# Editing a nanobody against a blue copper domain protein

The target is a blue (type 1) copper domain-containing protein from Gemmatimonadota.

Target sequence: MQRLLILTTALTALAACSEHSAPSGVGGTTVAVEDNRFTPQQLPIASGSTVTWQWRGGSLHNVTFDDGPTSTTQEDGQFQRQFTAAGTYPYHCTIHGLAMSGSVVVQ

Starting nanobody, numbered sequentially along the chain: EVQLQASGGGFVQPGGSLRLSCAASGATSSVRGSGWFRQAPGKEREFVSAIYLRAPRPHYYADSVKGRFTISRDNSKNTVYLQMNSLRAEDTATYYCAWLIGGGGGTFQLYWGQGTQVTVSS

Backbone model:
Amino acid sequence: MQRLLILTTALTALAACSEHSAPSGVGGTTVAVEDNRFTPQQLPIASGSTVTWQWRGGSLHNVTFDDGPTSTTQEDGQFQRQFTAAGTYPYHCTIHGLAMSGSVVVQ
Amino acid sequence: EVQLQASGGGFVQPGGSLRLSCAASGATSSVRGSGWFRQAPGKEREFVSAIYLRAPRPHYYADSVKGRFTISRDNSKNTVYLQMNSLRAEDTATYYCAWLIGGGGGTFQLYWGQGTQVTVSS
Repeated sequence: MQRLLILTTALTALAACSEHSAPSGVGGTTVAVEDNRFTPQQLPIASGSTVTWQWRGGSLHNVTFDDGPTSTTQEDGQFQRQFTAAGTYPYHCTIHGLAMSGSVVVQ
Repeated sequence: EVQLQASGGGFVQPGGSLRLSCAASGATSSVRGSGWFRQAPGKEREFVSAIYLRAPRPHYYADSVKGRFTISRDNSKNTVYLQMNSLRAEDTATYYCAWLIGGGGGTFQLYWGQGTQVTVSS
């Protein structure tokens, strides 16, 4: 399976590694979707930033925000969301519930 | 420190009902959510249900329990409940409550209760 997603511009095709770690230049707005955690669990960003969730495990997960936006349930690839309004945006994986939770904090 | 006390497990025939409860004590003023997991022998612990406080969409269920289980919370008692109806043999497991509580600085920590056994005999 590849990291390229329908929603991602082809130009953002990283050789995401983890063996496939992401390039360090995107670490400030990237969240790893691992088995069974989000890393970092809390991501502070500037208003207007786009956050990329990159699947780095092998299991099915999703990113489900309390305020509504939701990725598909997938085992690889990525999901993106842009944030504008300041605040805390909690999310979780609906497969793993409370045990797999995170937040984006928009400054 | 947060402490969790789960109760309500037992033996029941298929088709029966049980109500689990899990009371929290300690520093619970910043709770994000409360819920239930279960673990059958030889299997990994799996998510059952959660209720997220202050979320516009607060209730979540594993597909295997939707329509049969209902989660609820009494904030005045710091207690989460799981009403389990139409129980089946595959619901046999140790049930664990869990509470996700803020740790300052926008972080969260997950606290676990001791298990309570649910056995659905066929």

All structures and outcomes here are computed, so statements about binding describe the modelled interface and have not been tested by experiment.

1. What does Gly106Asp do in the binder's CDR3? Prediction: the effect is large and positive. Gly106 only grazes the target's Gln42 and Ser103, whereas Asp106 hydrogen bonds to Gln42 through its backbone. Over in CDR2, the binder's Pro56 also comes to rest against target Asp66. Since the new bond uses the main chain, the gain may owe more to how the loop sits than to the added charge. This variant becomes the parent sequence.

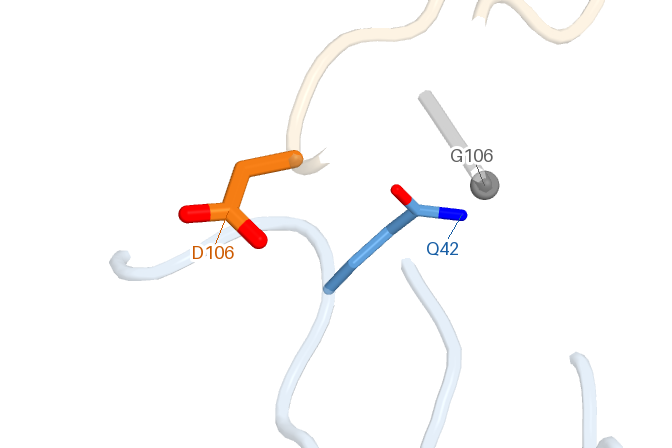
Gly106Asp beside target Gln42, with the old binder laid onto the new pose, the old side chain in gray, the new one in orange and the target in blue. Each close-up shows one of several predicted models, with close polar atoms joined by dashes; the text goes by what most predictions agree on, which may be fewer bonds.

2. How does Leu110Phe, also in CDR3, compare with the parent sequence? Prediction: it has a strongly negative effect. Leu110 packs against the target's Leu98 and Ala99, two nonpolar loop residues, and with phenylalanine the complex has no reliable placement. The ring is hydrophobic too, but it may be too broad and rigid for this spot. Leu110 stays.

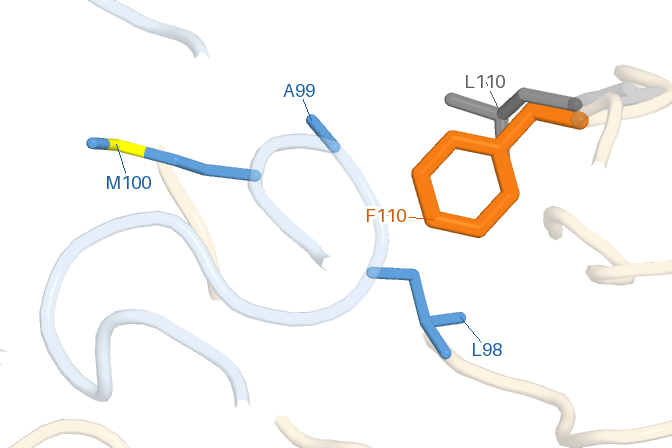
Leu110Phe laid onto the earlier pose, near target Leu98, Ala99 and Met100.

3. What happens with Arg32Leu in CDR1? Prediction: the effect is sharply negative. The binder's Arg32 forms a salt bridge with target Asp66 and lies against target Pro90. Leucine could offer nonpolar contact but cannot pair with an acid, which may be costly in this parent sequence. The variant finds no convincing pose and is dropped.

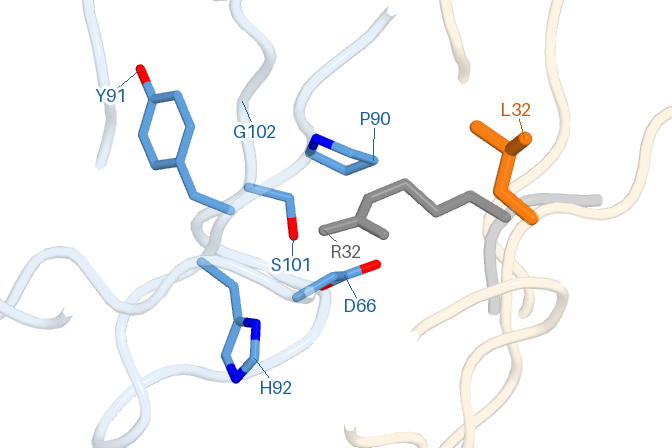
Arg32Leu laid onto the earlier pose, with target Asp66, Pro90 and His92.

4. What about Ala98Glu, at the base of CDR3? Prediction: a large negative effect. The binder's Ala98 just brushes the target's Leu98, and the glutamate variant cannot be placed with confidence. A longer, charged side chain would probably be crowded and poorly hydrated beside that leucine. The alanine is kept.

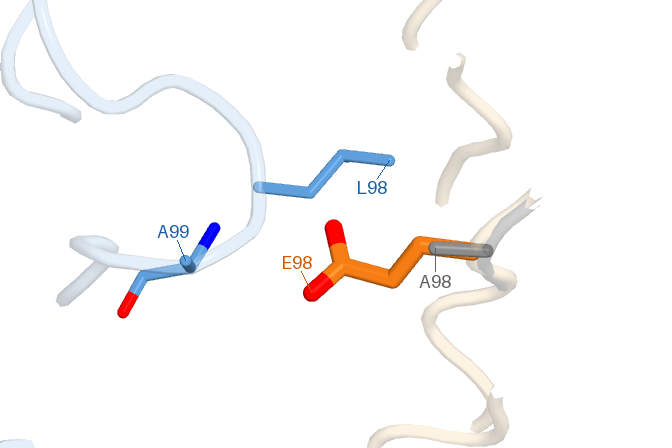
Binder edit Ala98Glu laid onto the earlier pose, beside target Leu98 and Ala99.

5. How does the nanobody respond to Leu100Ile in CDR3? Prediction: the effect is strongly negative. In the parent sequence, Leu100 makes only glancing contact with target Leu98 and Ser101, yet its isomer leaves the pose uncertain. Such light contacts do not explain the loss, though branching closer to the backbone might disturb the loop's shape. The edit is discarded.

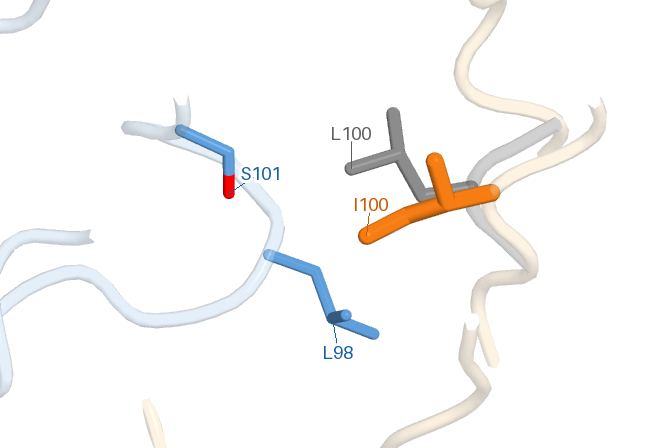
Leu100Ile laid onto the earlier pose, near target Leu98 and Ser101.

6. What comes of combining Arg32Thr and Gly35Asp in CDR1 with Gly105Leu and Thr107Arg in CDR3? Prediction: together they have a large negative effect. Threonine cannot reproduce the salt bridge from Arg32 to target Asp66. The other edits enlarge residues that barely reach the target: Gly35 near Leu98, Gly105 near Gln42, and Thr107 near Gln41 and Gln42. No dependable pose emerges, and the blame cannot be assigned to one edit. None is kept.

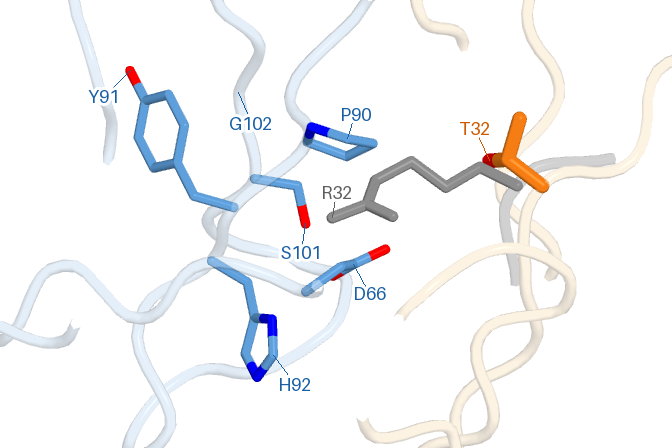
Arg32Thr laid onto the earlier pose, with target Asp66, Pro90 and His92.

7. How does Leu110Ile fare in CDR3? Prediction: the effect is negative by a wide margin. Isoleucine still packs on target Leu98 and Ala99, but the distant contact between binder Pro56 and target Asp66 disappears. The local contacts give no clear cause, although a differently shaped side chain might tilt the whole nanobody. With the phenylalanine result, this suggests that position 110 needs leucine's shape as well as its hydrophobicity, and Leu110 remains.

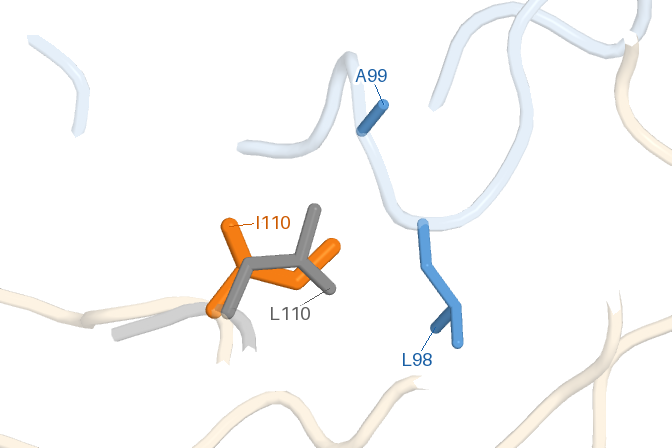
Leu110Ile against target Leu98 and Ala99.

8. What is the effect of Tyr52Phe in CDR2? Prediction: it is large and negative. Both rings pack against the target's His92 and Leu98, so the contacts leave the drop unexplained. The only chemical difference is the hydroxyl. In the starting design Tyr52 hydrogen bonds to the backbone of target Leu98, which hints that a polar tip is useful here, though that bond is not seen in the current parent sequence. Tyr52 is retained.

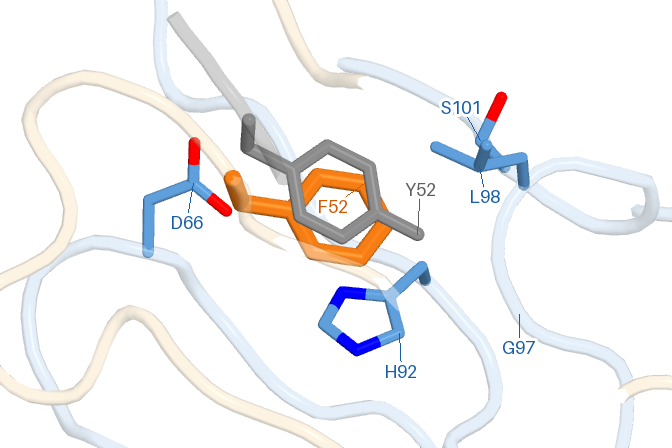
Tyr52Phe with target His92, Gly97 and Leu98.

9. And Tyr52Ile, at the same position? Prediction: the effect is again strongly negative. This time the model offers no trustworthy pose. Isoleucine lacks both the hydroxyl and the flat ring that lies against target His92 and Leu98, so it is probably a poor match in polarity and in shape. The parent sequence is unchanged.

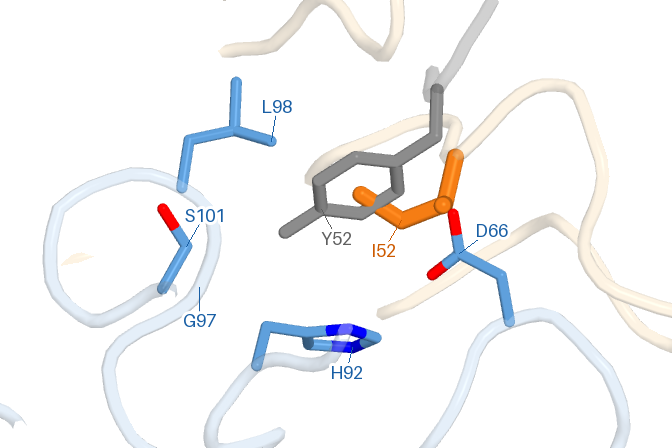
Tyr52Ile with target His92, Gly97 and Leu98.

10. What do Arg32Ile and Gly35Phe in CDR1 do alongside Phe108His and Leu110Phe in CDR3? Prediction: the combined effect is heavily negative. The set removes the charge facing target Asp66 and adds bulk near target Leu98. It also puts a more polar ring where Phe108 packs on the target's Gln41, Gln42 and Gly102. The pose becomes uncertain, as it does with Leu110Phe alone, so little can be learned about the other edits. All are dropped.

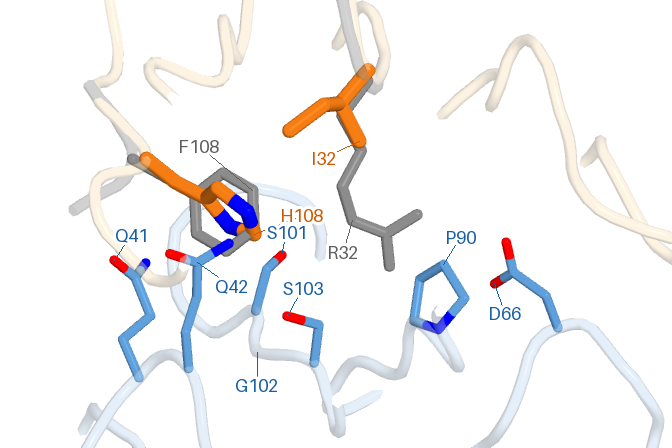
Phe108His and Arg32Ile laid onto the earlier pose, with target Gln41, Gln42, Asp66, Pro90 and Gly102.

11. How does Leu100Phe in CDR3 turn out? Prediction: a large negative effect follows. The binder's Leu100 sits lightly against target Leu98 and Ser101, and putting a ring there yields no credible pose. Since isoleucine also does badly, size alone is an unlikely explanation. Leucine may simply fit this part of the loop best, and it stays.

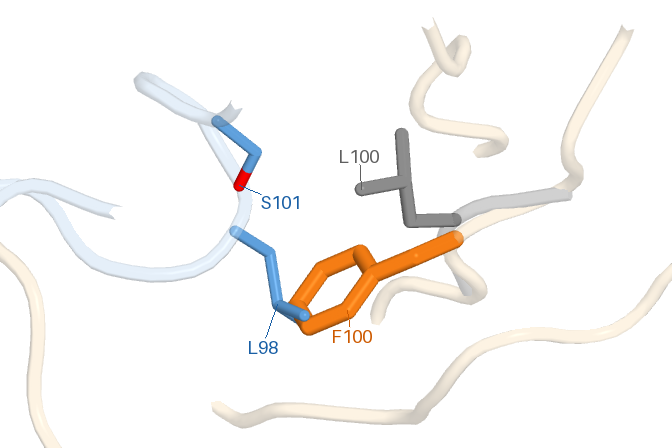
Leu100Phe laid onto the earlier pose, near target Leu98 and Ser101.

12. What does Arg32Tyr change in CDR1? Prediction: its effect is strongly negative. Tyrosine keeps the packing on target Pro90 and hydrogen bonds to the backbone of target Gly102, but gives up the salt bridge to Asp66. Elsewhere, binder Tyr52 gains a hydrogen bond to the backbone of target Gly97, while binder Asp106 loses its bond to Gln42. In this background, the new bonds apparently do not make up for the lost ones. Arg32 stays in the parent sequence.

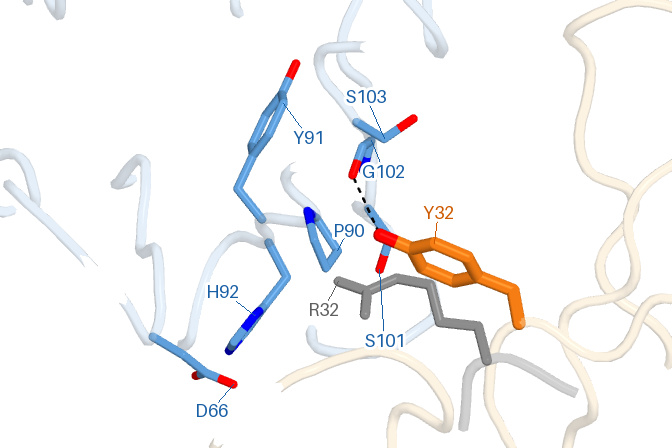
Arg32Tyr with target Asp66, Pro90 and Gly102.

13. Where do Gly35Asp, Tyr52Phe, Leu100Ile and Phe108Arg, spread over all three CDRs, take the design? Prediction: the effect is large and negative. Tyr52Phe and Leu100Ile are each costly alone. The other two bring an acid close to target Leu98 and replace the ring resting on target Gln41, Gln42 and Gly102 with a flexible positive charge. Their share of the loss is unknown, and the variant, which has no secure pose, is set aside.

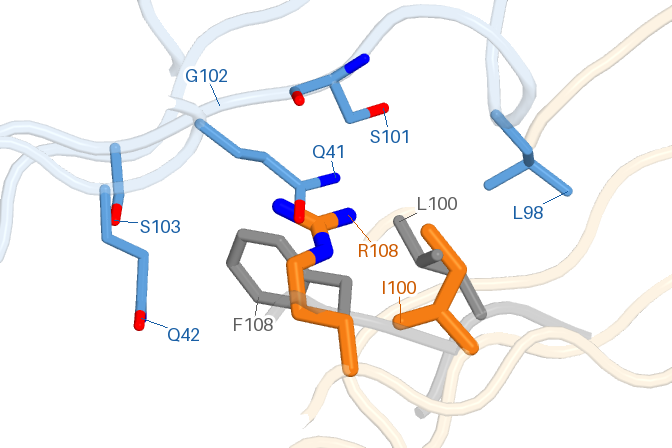
Phe108Arg and Leu100Ile laid onto the earlier pose, with target Gln41, Gln42, Leu98, Ser101 and Gly102.

14. What results from Ser34Asp and Gly35Ser in CDR1, Tyr52Ala in CDR2 and Leu100Arg in CDR3? Prediction: the overall effect is very negative. All four binder positions border the target's Leu98. Alanine removes the ring that covers it and target His92, while the other edits surround it with polar or charged groups. That plausibly spoils a hydrophobic contact, although the edits cannot be separated. The complex cannot be placed reliably, so the parent sequence stands.

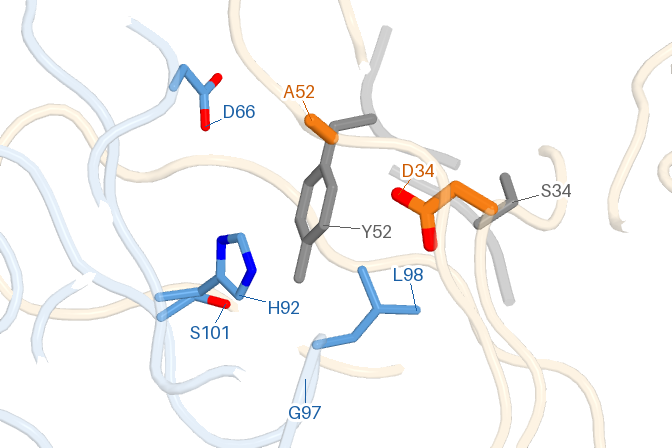
Tyr52Ala and Ser34Asp laid onto the earlier pose, with target His92, Gly97 and Leu98.

15. How do Arg32Lys and Gly35Leu in CDR1 work with Asp106Tyr and Phe108Asp in CDR3? Prediction: the effect is steeply negative. Lysine keeps a positive charge for target Asp66, but with less reach than arginine. Leucine adds bulk near target Leu98, tyrosine replaces the residue bonded to target Gln42, and aspartate removes the packing ring at binder position 108. Any of these could account for the unsettled pose, and none is carried forward.

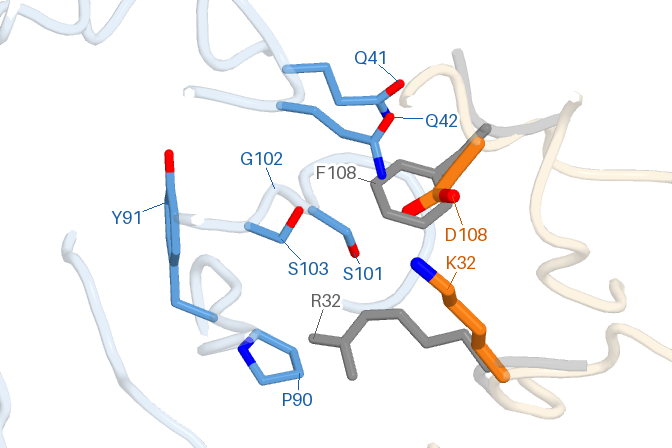
Phe108Asp and Arg32Lys laid onto the earlier pose, with target Gln41, Gln42, Pro90 and Gly102.

16. What does Pro56Leu do in CDR2? Prediction: the effect is positive. Pro56 simply packs on target Asp66, whereas Leu56 forms a backbone-to-backbone hydrogen bond with it and packs on the neighboring Asp67. Proline restricts the main chain and has no amide hydrogen to donate, so replacing it probably lets CDR2 pair with this target loop. The variant becomes the new parent sequence.

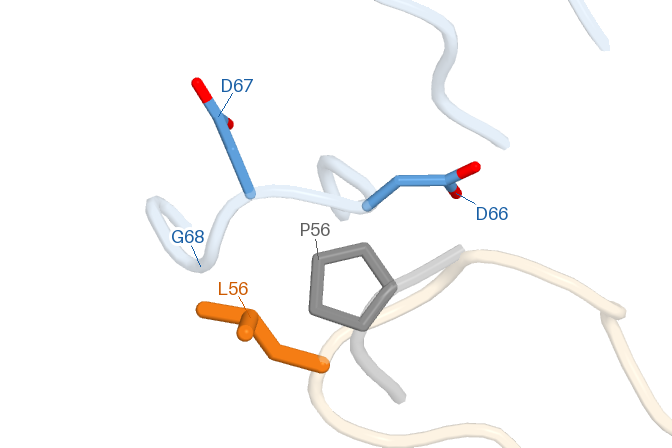
Pro56Leu beside target Asp66, Asp67 and Gly68.

17. What happens when Arg32Tyr in CDR1 joins Asp106Gly, Phe108Leu and Gln109Asn in CDR3? Prediction: the set has a positive effect. Tyr32 keeps the contact with target Pro90 and forgoes the salt bridge. The restored Gly106 hydrogen bonds through its backbone to target Ser103, in place of Asp106's bond to Gln42. Leu108 packs along the target strand at Ser101, Gly102 and Ser103, as Phe108 did, but no longer reaches Gln41. Neither residue at binder position 109 touches the target steadily. No single edit can take the credit. Arg32Tyr is costly alone in the earlier parent sequence, so its effect seems to depend on context, perhaps on the altered CDR3 or on Leu56 now holding Asp66. All four edits are kept.

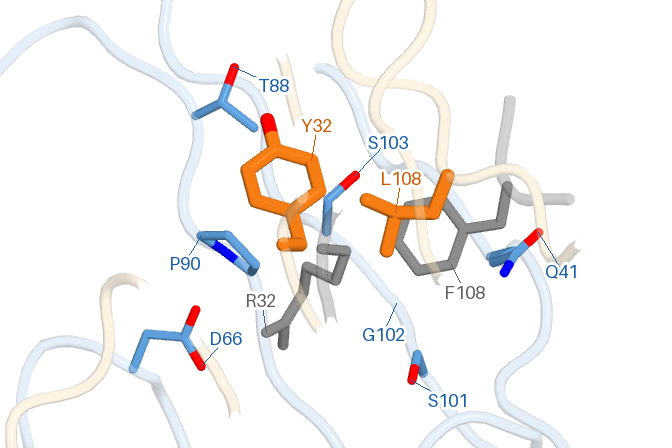
Phe108Leu and Arg32Tyr with target Pro90, Ser101, Gly102 and Ser103.

Variant 17 is the best design overall, with a confidently modelled interface and a large predicted gain over the start. With position 106 back to glycine, its net edits are Arg32Tyr, Pro56Leu, Phe108Leu and Gln109Asn.

Final sequence: EVQLQASGGGFVQPGGSLRLSCAASGATSSVYGSGWFRQAPGKEREFVSAIYLRALRPHYYADSVKGRFTISRDNSKNTVYLQMNSLRAEDTATYYCAWLIGGGGGTLNLYWGQGTQVTVSS

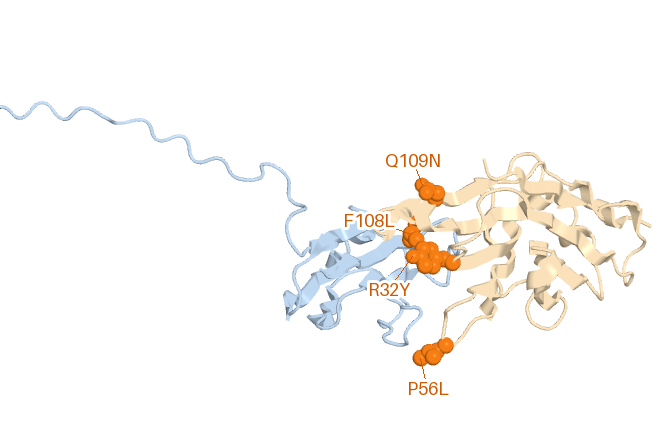
The whole final complex, with the target in pale blue, the binder in pale orange and the side chains that differ from the start as orange spheres.

The predictions favor a close hydrophobic fit around the target's Leu98 and Ala99, supplied by the binder's Phe37, Ala50, Tyr52, Leu100 and Leu110. Tyrosine is preferred at 52, where it also packs on target His92 and bonds to the Leu98 backbone in the final model. Leucine is preferred at 100 and 110. Framework residues Phe47 and Tyr60 cover the target from His92 to Gly97, though neither they nor Phe37 and Ala50 are varied here.

Around that core, the models favor main-chain hydrogen bonds. Binder Leu56 pairs with target Asp66, while Gly105 and Gly106 bond to target Gln42 and Ser103. A nonpolar residue at 108 lies along the target strand from Ser101 to Ser103. Position 32 needs a large side chain against target Pro90, either arginine with its salt bridge to Asp66 or tyrosine in the company of the other final edits.

The predictions argue against proline at binder position 56, leucine at 32 and glutamate at 98. They also discourage isoleucine or phenylalanine at 52, 100 and 110, however conservative those edits look. Added bulk or charge at 34 and 35, and charge at 108, appear only in combinations that do badly, so the case against them is weaker.